Interviewer: Which surface of the target does this binder cover? The target is a fibronectin type-III domain-containing protein from Euteleosteomorpha, and the sequence used may be just one domain of it. The binder is a nanobody of 112 residues.
Target sequence: MTTLNVKWEPADGKVKEYKVFYVPAADGAAEAMETVAATATTTVLNGLLPDTLYTVSLVPVYEVGDGQKQSENGKTSKTG
Starting nanobody: EVQLVESGGGLVQAGGSLRLSCVASGINVRDNSLAWYRQPPGNERDWVATIFSRLILDADSVKGRFTVSRDNAKNTLYLQMNSLEPEDTATYYCWDNDNKIWGQGTLVTVSS

Modelled complex:
Amino acid sequence: MTTLNVKWEPADGKVKEYKVFYVPAADGAAEAMETVAATATTTVLNGLLPDTLYTVSLVPVYEVGDGQKQSENGKTSKTG
Amino acid sequence: EVQLVESGGGLVQAGGSLRLSCVASGINVRDNSLAWYRQPPGNERDWVATIFSRLILDADSVKGRFTVSRDNAKNTLYLQMNSLEPEDTATYYCWDNDNKIWGQGTLVTVSS
């Protein structure tokens, strides 16, 4: 079992919540999503495949709709 | 030409702290995807953390102990390392993911 730590600066404006998407960077995997509170600036993604490159995306959600998506890649640890 | 120069490495006792710096030229640290990697002796380079825009990703092995940050005015990327363990001993490298450029590295040795 491996994890990734995600941290972010609060988005501008009145955020209602954040959507955190994650998926192995290789095509064909199902994208997973977690929703976190507007006050959150961190989360831990659990149960990830080891030694695997993930694309992680953060979307602030406003009353009027979703804000700008920010994405970056991280790689999980080898389990041995 | 893009250049990354790391500094701040050294010898530290277990439980101690160090701050590494990566001074960039030819890019703005604000606008680029930048990362820290480390290479333990005799091993492959391992990803430690990445920062781009408002988003930071950290490897599981450094959870809660390392903090990546940047100072846009000084065009510098930092890695604050706390609660250091002997297994953190490695050469630490700054990486520009957009230009595919490595720094020369700075050695961190953690003694028990």

Designer: It covers a face built mostly from strands: target residues Leu4 to Trp8, Val44, Val56, Leu58, and Gln70 to Lys75. Loop residues Thr3, Glu9 to Asp12 and Lys78 complete it. That gives greasy patches from leucine and valine, with charges around them, notably Lys7, Glu9, Asp12 and Glu72. Most of the binder's contacts come from CDR2, where Arg54, Ile56 and Asp58 pair backbone to backbone with target Glu9, Lys7 and Asn5. Numbering simply counts along each chain, not by an antibody scheme. The structures and outcomes are all computed, not measured: each effect comes from comparing how a structure prediction model scores the interfaces. Whether any of these designs really binds is unknown.

Interviewer: Step 1 starts from that nanobody as the parent sequence. It combines p.Ser33Gly/p.Ser53Thr, in CDR1 and CDR2. What happens?

Designer: The pair ranks far worse, so the parent sequence stays. In the parent, binder Ser33 hydrogen-bonds to target Glu72 and binder Ser53 to target Gln70. With both replacements the model finds no dependable placement, so there are no new contacts to read. Glycine has no side chain to reach Glu72, which may contribute, but the two changes aren't separated here.

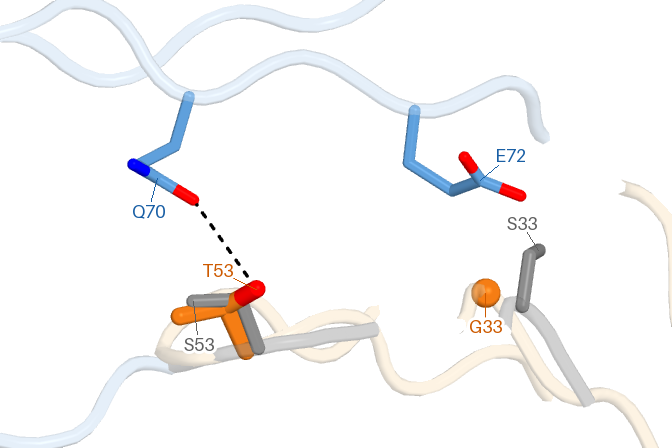
Close-up of p.Ser33Gly/p.Ser53Thr near target Gln70 and Glu72, with the old side chains gray, the new ones orange and the target's residues blue. Dashes in these pictures mark polar contacts in a single prediction; a bond that most other predictions lack is treated as absent in the text.

Interviewer: Step 2 uses the same parent and joins p.Ser33Arg/p.Leu55His. How does it fare?

Designer: The predicted effect is strongly negative, and the parent sequence is kept. Binder Leu55, in CDR2, rests against target Ser71 and Glu72, while Ser33 bonds to Glu72. Again no reliable pose emerges. Arginine's charge could in principle suit Glu72, but it is far bulkier than serine, and that size may be a problem. The blame can't be divided between the two positions.

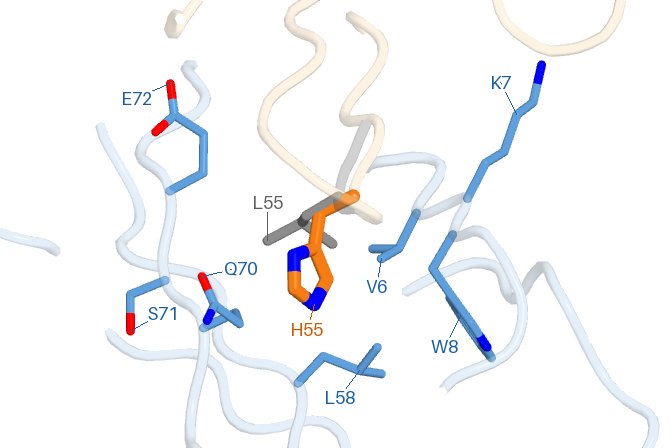
Close-up of p.Leu55His near target residues including Leu58, Gln70, Ser71 and Glu72.

Interviewer: Step 3 is p.Asp58Glu/p.Lys100Arg, one replacement in CDR2 and one in CDR3.

Designer: This one ranks better and becomes the new parent sequence. Binder Asp58 has a salt bridge with target Lys7, a backbone pairing with Asn5, and packing on Asn5. Glu58 keeps the salt bridge and the pairing, but now packs on Lys7 instead. A longer acid probably lies more fully along the lysine. Residue 100 has no steady target contact before or after, so Glu58 is the likelier source of the gain, though the pair was not split.

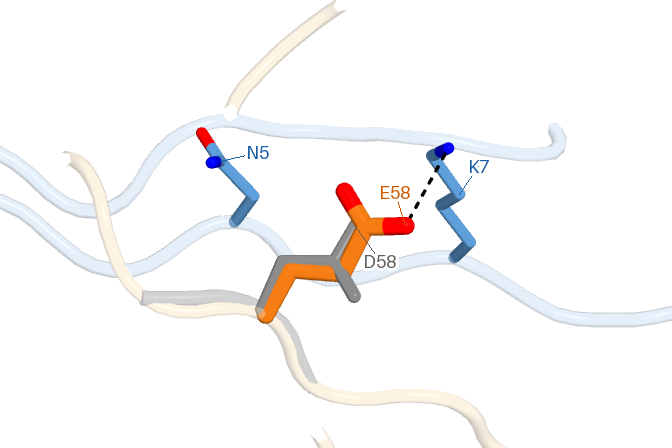
Close-up of p.Asp58Glu near target Asn5 and Lys7.

Interviewer: Step 4 makes a single replacement, p.Ser53Gly, in CDR2.

Designer: It is predicted to be neutral, and the parent sequence is left unchanged. Binder Ser53's hydrogen bond to target Gln70 disappears, leaving Gly53 only a faint touch on that residue. The inference is that this polar contact contributes little to the modelled interface.

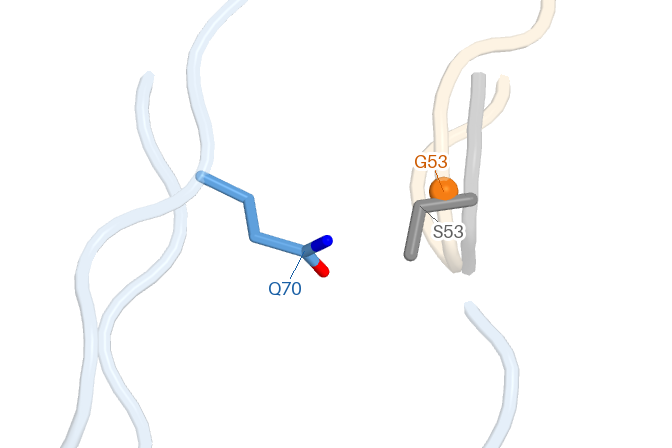
Close-up of p.Ser53Gly beside target Gln70.

Interviewer: Step 5 is another single replacement, p.Leu55Glu.

Designer: It is expected to be a much weaker binder, so the parent sequence stands. Leu55 packs on target Ser71 and Glu72, and with glutamate there the model no longer gives a trustworthy pose. The likely reason is charge: a negative side chain replaces a greasy one right beside the negative Glu72.

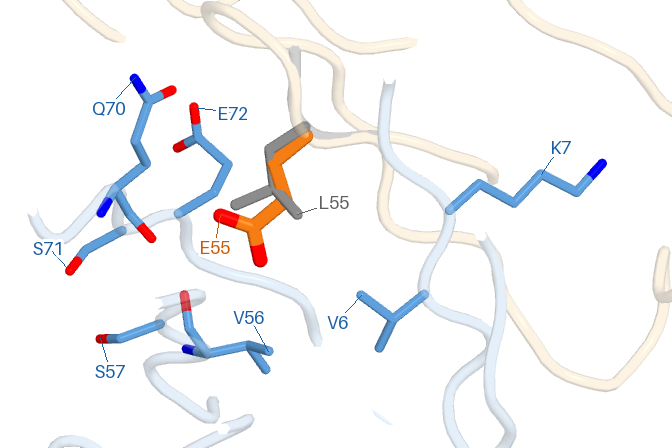
Close-up of p.Leu55Glu near target residues including Gln70, Ser71 and Glu72.

Interviewer: Step 6 combines p.Ser33Thr/p.Ile56Phe/p.Ala59Thr.

Designer: Together they are predicted to be deleterious, and the parent sequence remains. The contacts don't make the reason obvious. Thr33 keeps the hydrogen bond to target Glu72 and adds packing. Phe56 keeps the backbone pairing with Lys7 and spreads onto Trp8 and Glu9. Binder Asp60 even gains bonds to Thr3 and Ser77. On the debit side, residue 59 loses its backbone hydrogen bond to Asn5. More contact evidently doesn't guarantee a better rank.

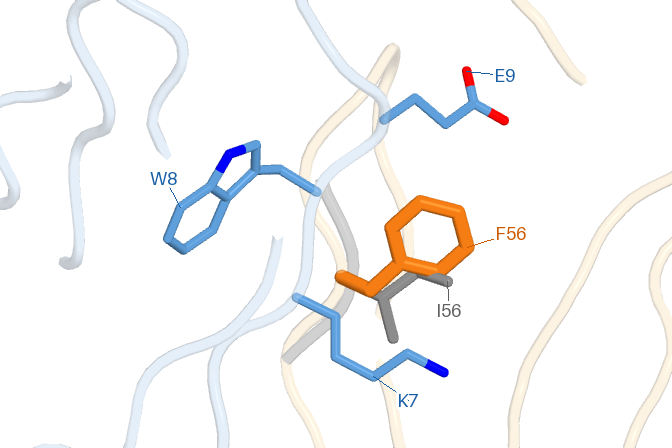
Close-up of p.Ile56Phe near target Lys7, Trp8 and Glu9.

Interviewer: Step 7 keeps phenylalanine at 56 but pairs it with asparagine in CDR1: p.Ser33Asn/p.Ile56Phe.

Designer: That ranks far worse than the parent sequence, which is retained. The parent's Ser33 bond to target Glu72 and Ile56 packing on Lys7 can't be compared with anything, because the model is unsure where the binder sits. Asparagine is polar too, but larger than serine, so polarity alone may not be enough at position 33. With two changes made at once, that stays tentative.

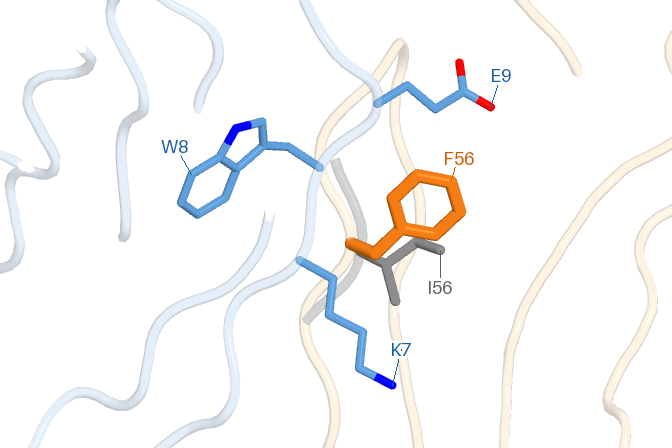
Close-up of p.Ile56Phe, from the pair with p.Ser33Asn, near target Lys7, Trp8 and Glu9.

Interviewer: Step 8 tests p.Leu57Val on its own. Where does that residue sit?

Designer: It sits in CDR2, and the predicted effect of the replacement is negative, so the parent sequence is unchanged. Binder Leu57 packs on target Val6, Val56, Glu72 and Asn73. Val57 reaches only Leu4 and Val56. Valine is just as greasy but smaller, and probably fills this patch less well.

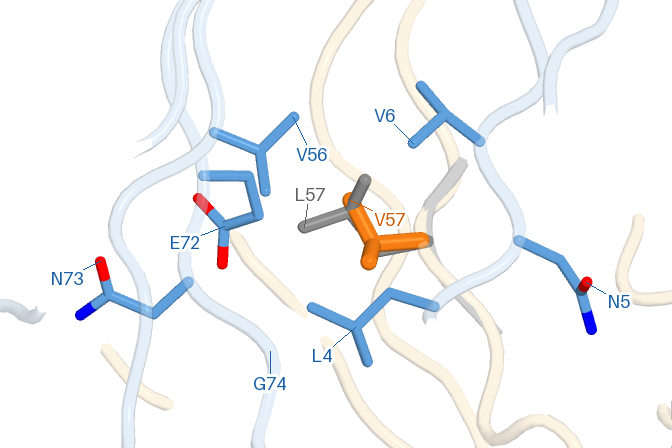
Close-up of p.Leu57Val near target residues including Leu4, Val6, Val56, Glu72 and Asn73.

Interviewer: Step 9 has three replacements, p.Ser53Tyr/p.Ile56Gln/p.Glu58Asp, the last returning position 58 to its original residue.

Designer: The trio is expected to be a weaker binder, and the parent sequence keeps its place. Tyr53 swaps the hydrogen bond to target Gln70 for packing. Gln56 holds the same contacts with Lys7 that isoleucine had. Asp58 keeps its salt bridge to Lys7 but packs on Asn5 rather than on the lysine, and binder Arg54 loses its packing on Ala11. The shorter acid at 58 may well matter, in line with step 3, but the trio doesn't isolate it.

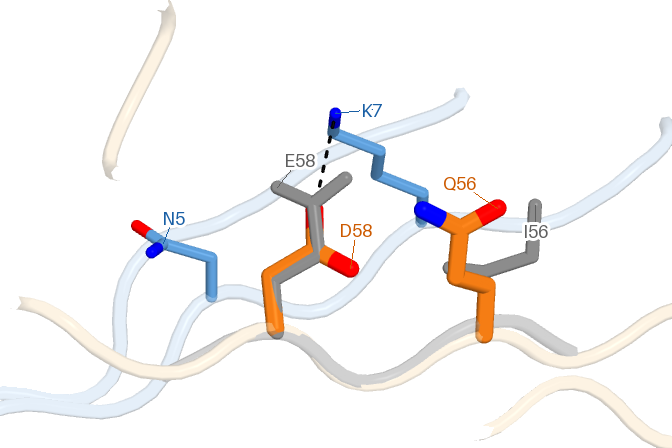
Close-up of p.Ile56Gln/p.Glu58Asp near target Asn5 and Lys7.

Interviewer: Step 10 is p.Thr50Ser, at the start of CDR2.

Designer: It ranks better and is carried forward as the parent sequence. Thr50 packs on target Glu72. Ser50 does too, and its side chain also hydrogen-bonds to the backbone of Asn73. Elsewhere, binder Glu44 gains a salt bridge with Lys78, and Glu58 gains a further backbone bond to Asn5. The added polar contacts plausibly account for the improvement.

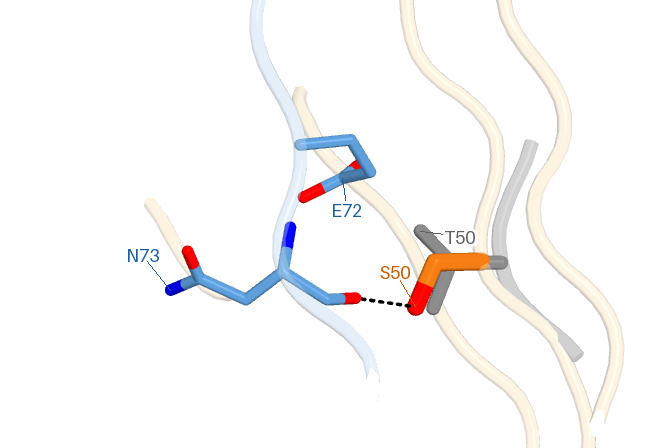
Close-up of p.Thr50Ser near target Glu72 and Asn73.

Interviewer: Step 11 puts threonine back at 50 and adds two glycines: p.Ser50Thr/p.Phe52Gly/p.Ser53Gly.

Designer: The combination is predicted to be beneficial, and it becomes the parent sequence. Thr50 now makes the same contacts as Ser50, including the bond to target Asn73's backbone. Phe52 was only grazing Gln70, Ser71 and Glu72, so Gly52 gives up little. Gly53 loses the bond to Gln70, which step 4 suggests is dispensable, and Glu58's extra backbone bond to Asn5 also goes. No contact gained explains the better rank, and credit can't be given to any one of the three.

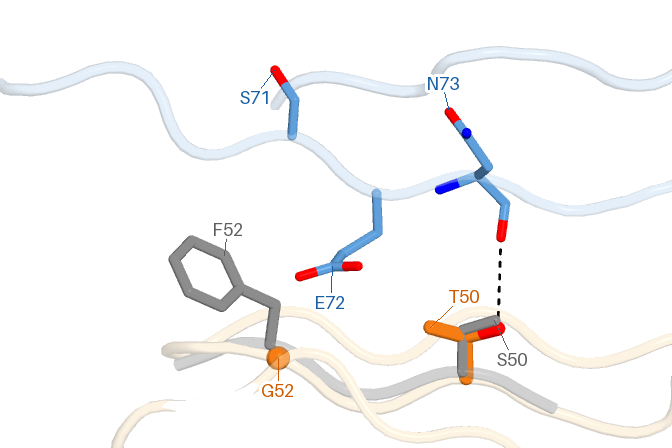
Close-up of p.Ser50Thr/p.Phe52Gly near target Ser71, Glu72 and Asn73.

Interviewer: Step 12 applies p.Ser33Arg/p.Ile56Asp/p.Ala59Tyr to that new parent.

Designer: The predicted effect is strongly negative, so the parent sequence carries on. Its Ser33 bonds to target Glu72, Ile56 packs on and pairs with Lys7, and Ala59 just brushes Asn5. None of this can be traced afterwards, since the predicted placement is unreliable. Arginine at 33 again accompanies a large loss, as in step 2, but always in company.

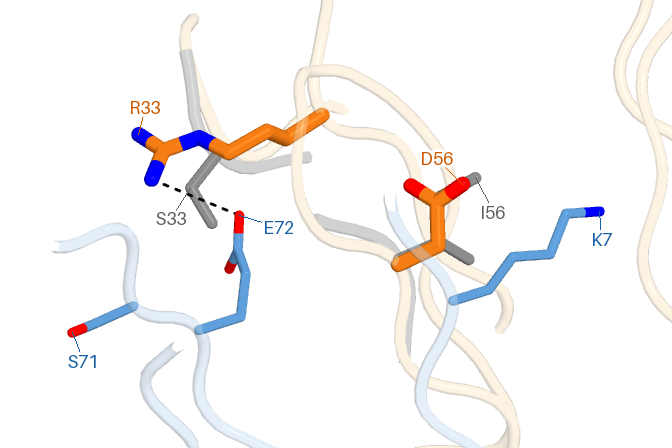
Close-up of p.Ser33Arg/p.Ile56Asp near target Lys7, Ser71 and Glu72.

Interviewer: Step 13 takes p.Ile56Phe alone.

Designer: On its own it still ranks worse, and the parent sequence holds. Phe56 keeps the backbone pairing with target Lys7 and extends its packing to Trp8 and Glu9. Meanwhile, binder Glu44 loses its salt bridge with Lys78, and Arg54 its packing on Ala11. The larger aromatic ring may gain local contact at the expense of contacts elsewhere.

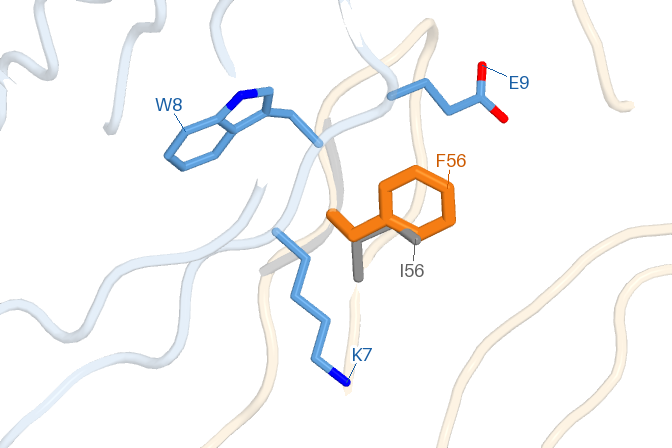
Close-up of p.Ile56Phe alone near target Lys7, Trp8 and Glu9.

Interviewer: Step 14 is p.Thr50Lys/p.Gly53Ser/p.Leu55Val, all in CDR2.

Designer: It is expected to be a far weaker binder, and the parent sequence survives. Lys50 retains the contacts with target Glu72 and Asn73, and Ser53 regains its bond to Gln70. Val55, however, leaves Ser71 and Glu72 for Leu58 and Gln70. Two salt bridges vanish, Glu44 with Lys78 and Arg54 with Asp12, while binder Arg70 gains one with Glu9. The lost charge pairs may explain part of the drop, but not which replacement causes it.

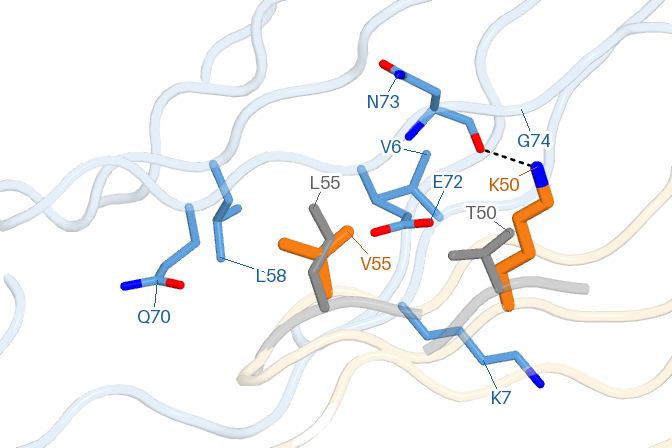
Close-up of p.Thr50Lys/p.Leu55Val near target residues including Leu58, Gln70, Glu72 and Asn73.

Interviewer: Step 15 pairs p.Thr50Leu/p.Leu57Gly.

Designer: This ranks far worse, leaving the parent sequence in place. Leucine at 50 cannot make threonine's side-chain hydrogen bond to target Asn73, and glycine at 57 has no side chain to cover Val6 and Val56. Either loss could hurt. The model offers no credible pose to choose between them.

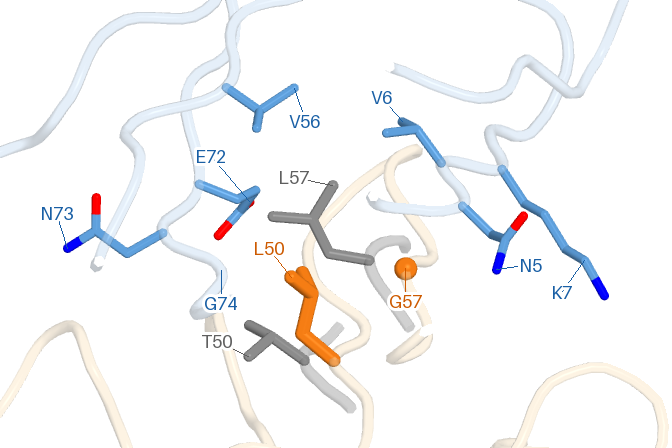
Close-up of p.Thr50Leu/p.Leu57Gly near target residues including Val6, Val56, Glu72 and Asn73.

Interviewer: Step 16 combines p.Gly53His/p.Arg54Ser/p.Leu57Ile.

Designer: The predicted effect is negative, and the parent sequence is not replaced. Ser54 keeps only the backbone pairing with target Glu9. Gone are arginine's salt bridge with Asp12, its side-chain bond to Pro10's backbone, and its contacts with Ala11 and Gln70. His53 makes only glancing contacts, while Ile57 trades Val6 for Leu4. Losing arginine's charge and length is the likeliest cost, though it was not tested alone.

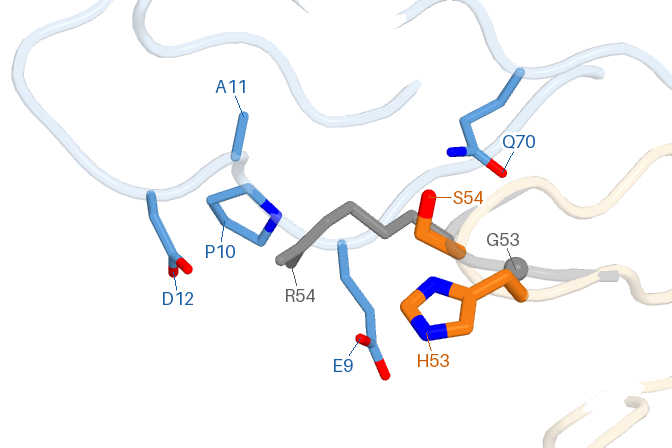
Close-up of p.Gly53His/p.Arg54Ser near target Glu9, Pro10, Ala11, Asp12 and Gln70.

Interviewer: Which sequence is the overall best, then?

Designer: The parent sequence set at step 11. It ranks far better than the starting nanobody and differs from it by p.Phe52Gly/p.Ser53Gly/p.Asp58Glu/p.Lys100Arg, with position 50 back at threonine.
Best design: EVQLVESGGGLVQAGGSLRLSCVASGINVRDNSLAWYRQPPGNERDWVATIGGRLILEADSVKGRFTVSRDNAKNTLYLQMNSLEPEDTATYYCWDNDNRIWGQGTLVTVSS

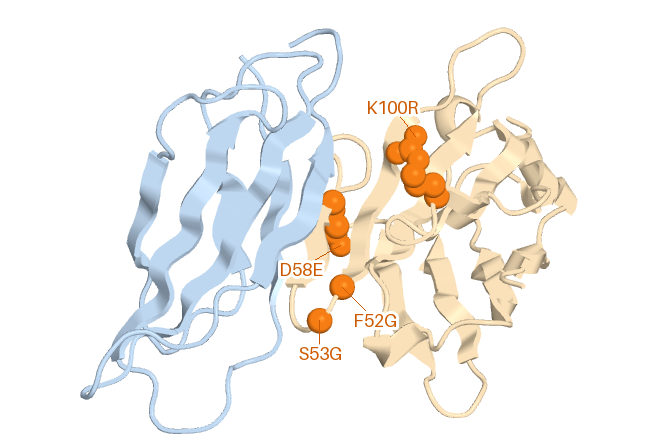
The whole complex, target pale blue and binder pale orange, with the side chains that differ from the start shown as orange spheres.

Interviewer: What does this target want from a binder?

Designer: The predictions favor a CDR2 that pairs along the target's strand and places the right side chain at each position. Position 55 wants a greasy leucine against Ser71 and Glu72; glutamate alone is enough to ruin the prediction. Position 57 also wants leucine, since even valine ranks worse. Position 56 prefers isoleucine over the bulkier phenylalanine. Position 58 wants an acid for Lys7, with glutamate apparently better than aspartate.

Small hydroxyl residues look best at 50, where serine and threonine both reach Asn73, and serine at 33, facing Glu72. Arginine at 54 appears valuable for Asp12 and its neighbors. The alternatives at 33 and 54 were only tried in combinations, so those lessons are softer. Positions 52 and 53 tolerate glycine, so bulk there isn't needed.

What to avoid, on these predictions, is negative charge beside Glu72, shortened side chains over the valine patch, and extra bulk added just to gain contacts. Trp47, Asp60 and Lys63 also touch the target, but they were never varied, so their importance remains open.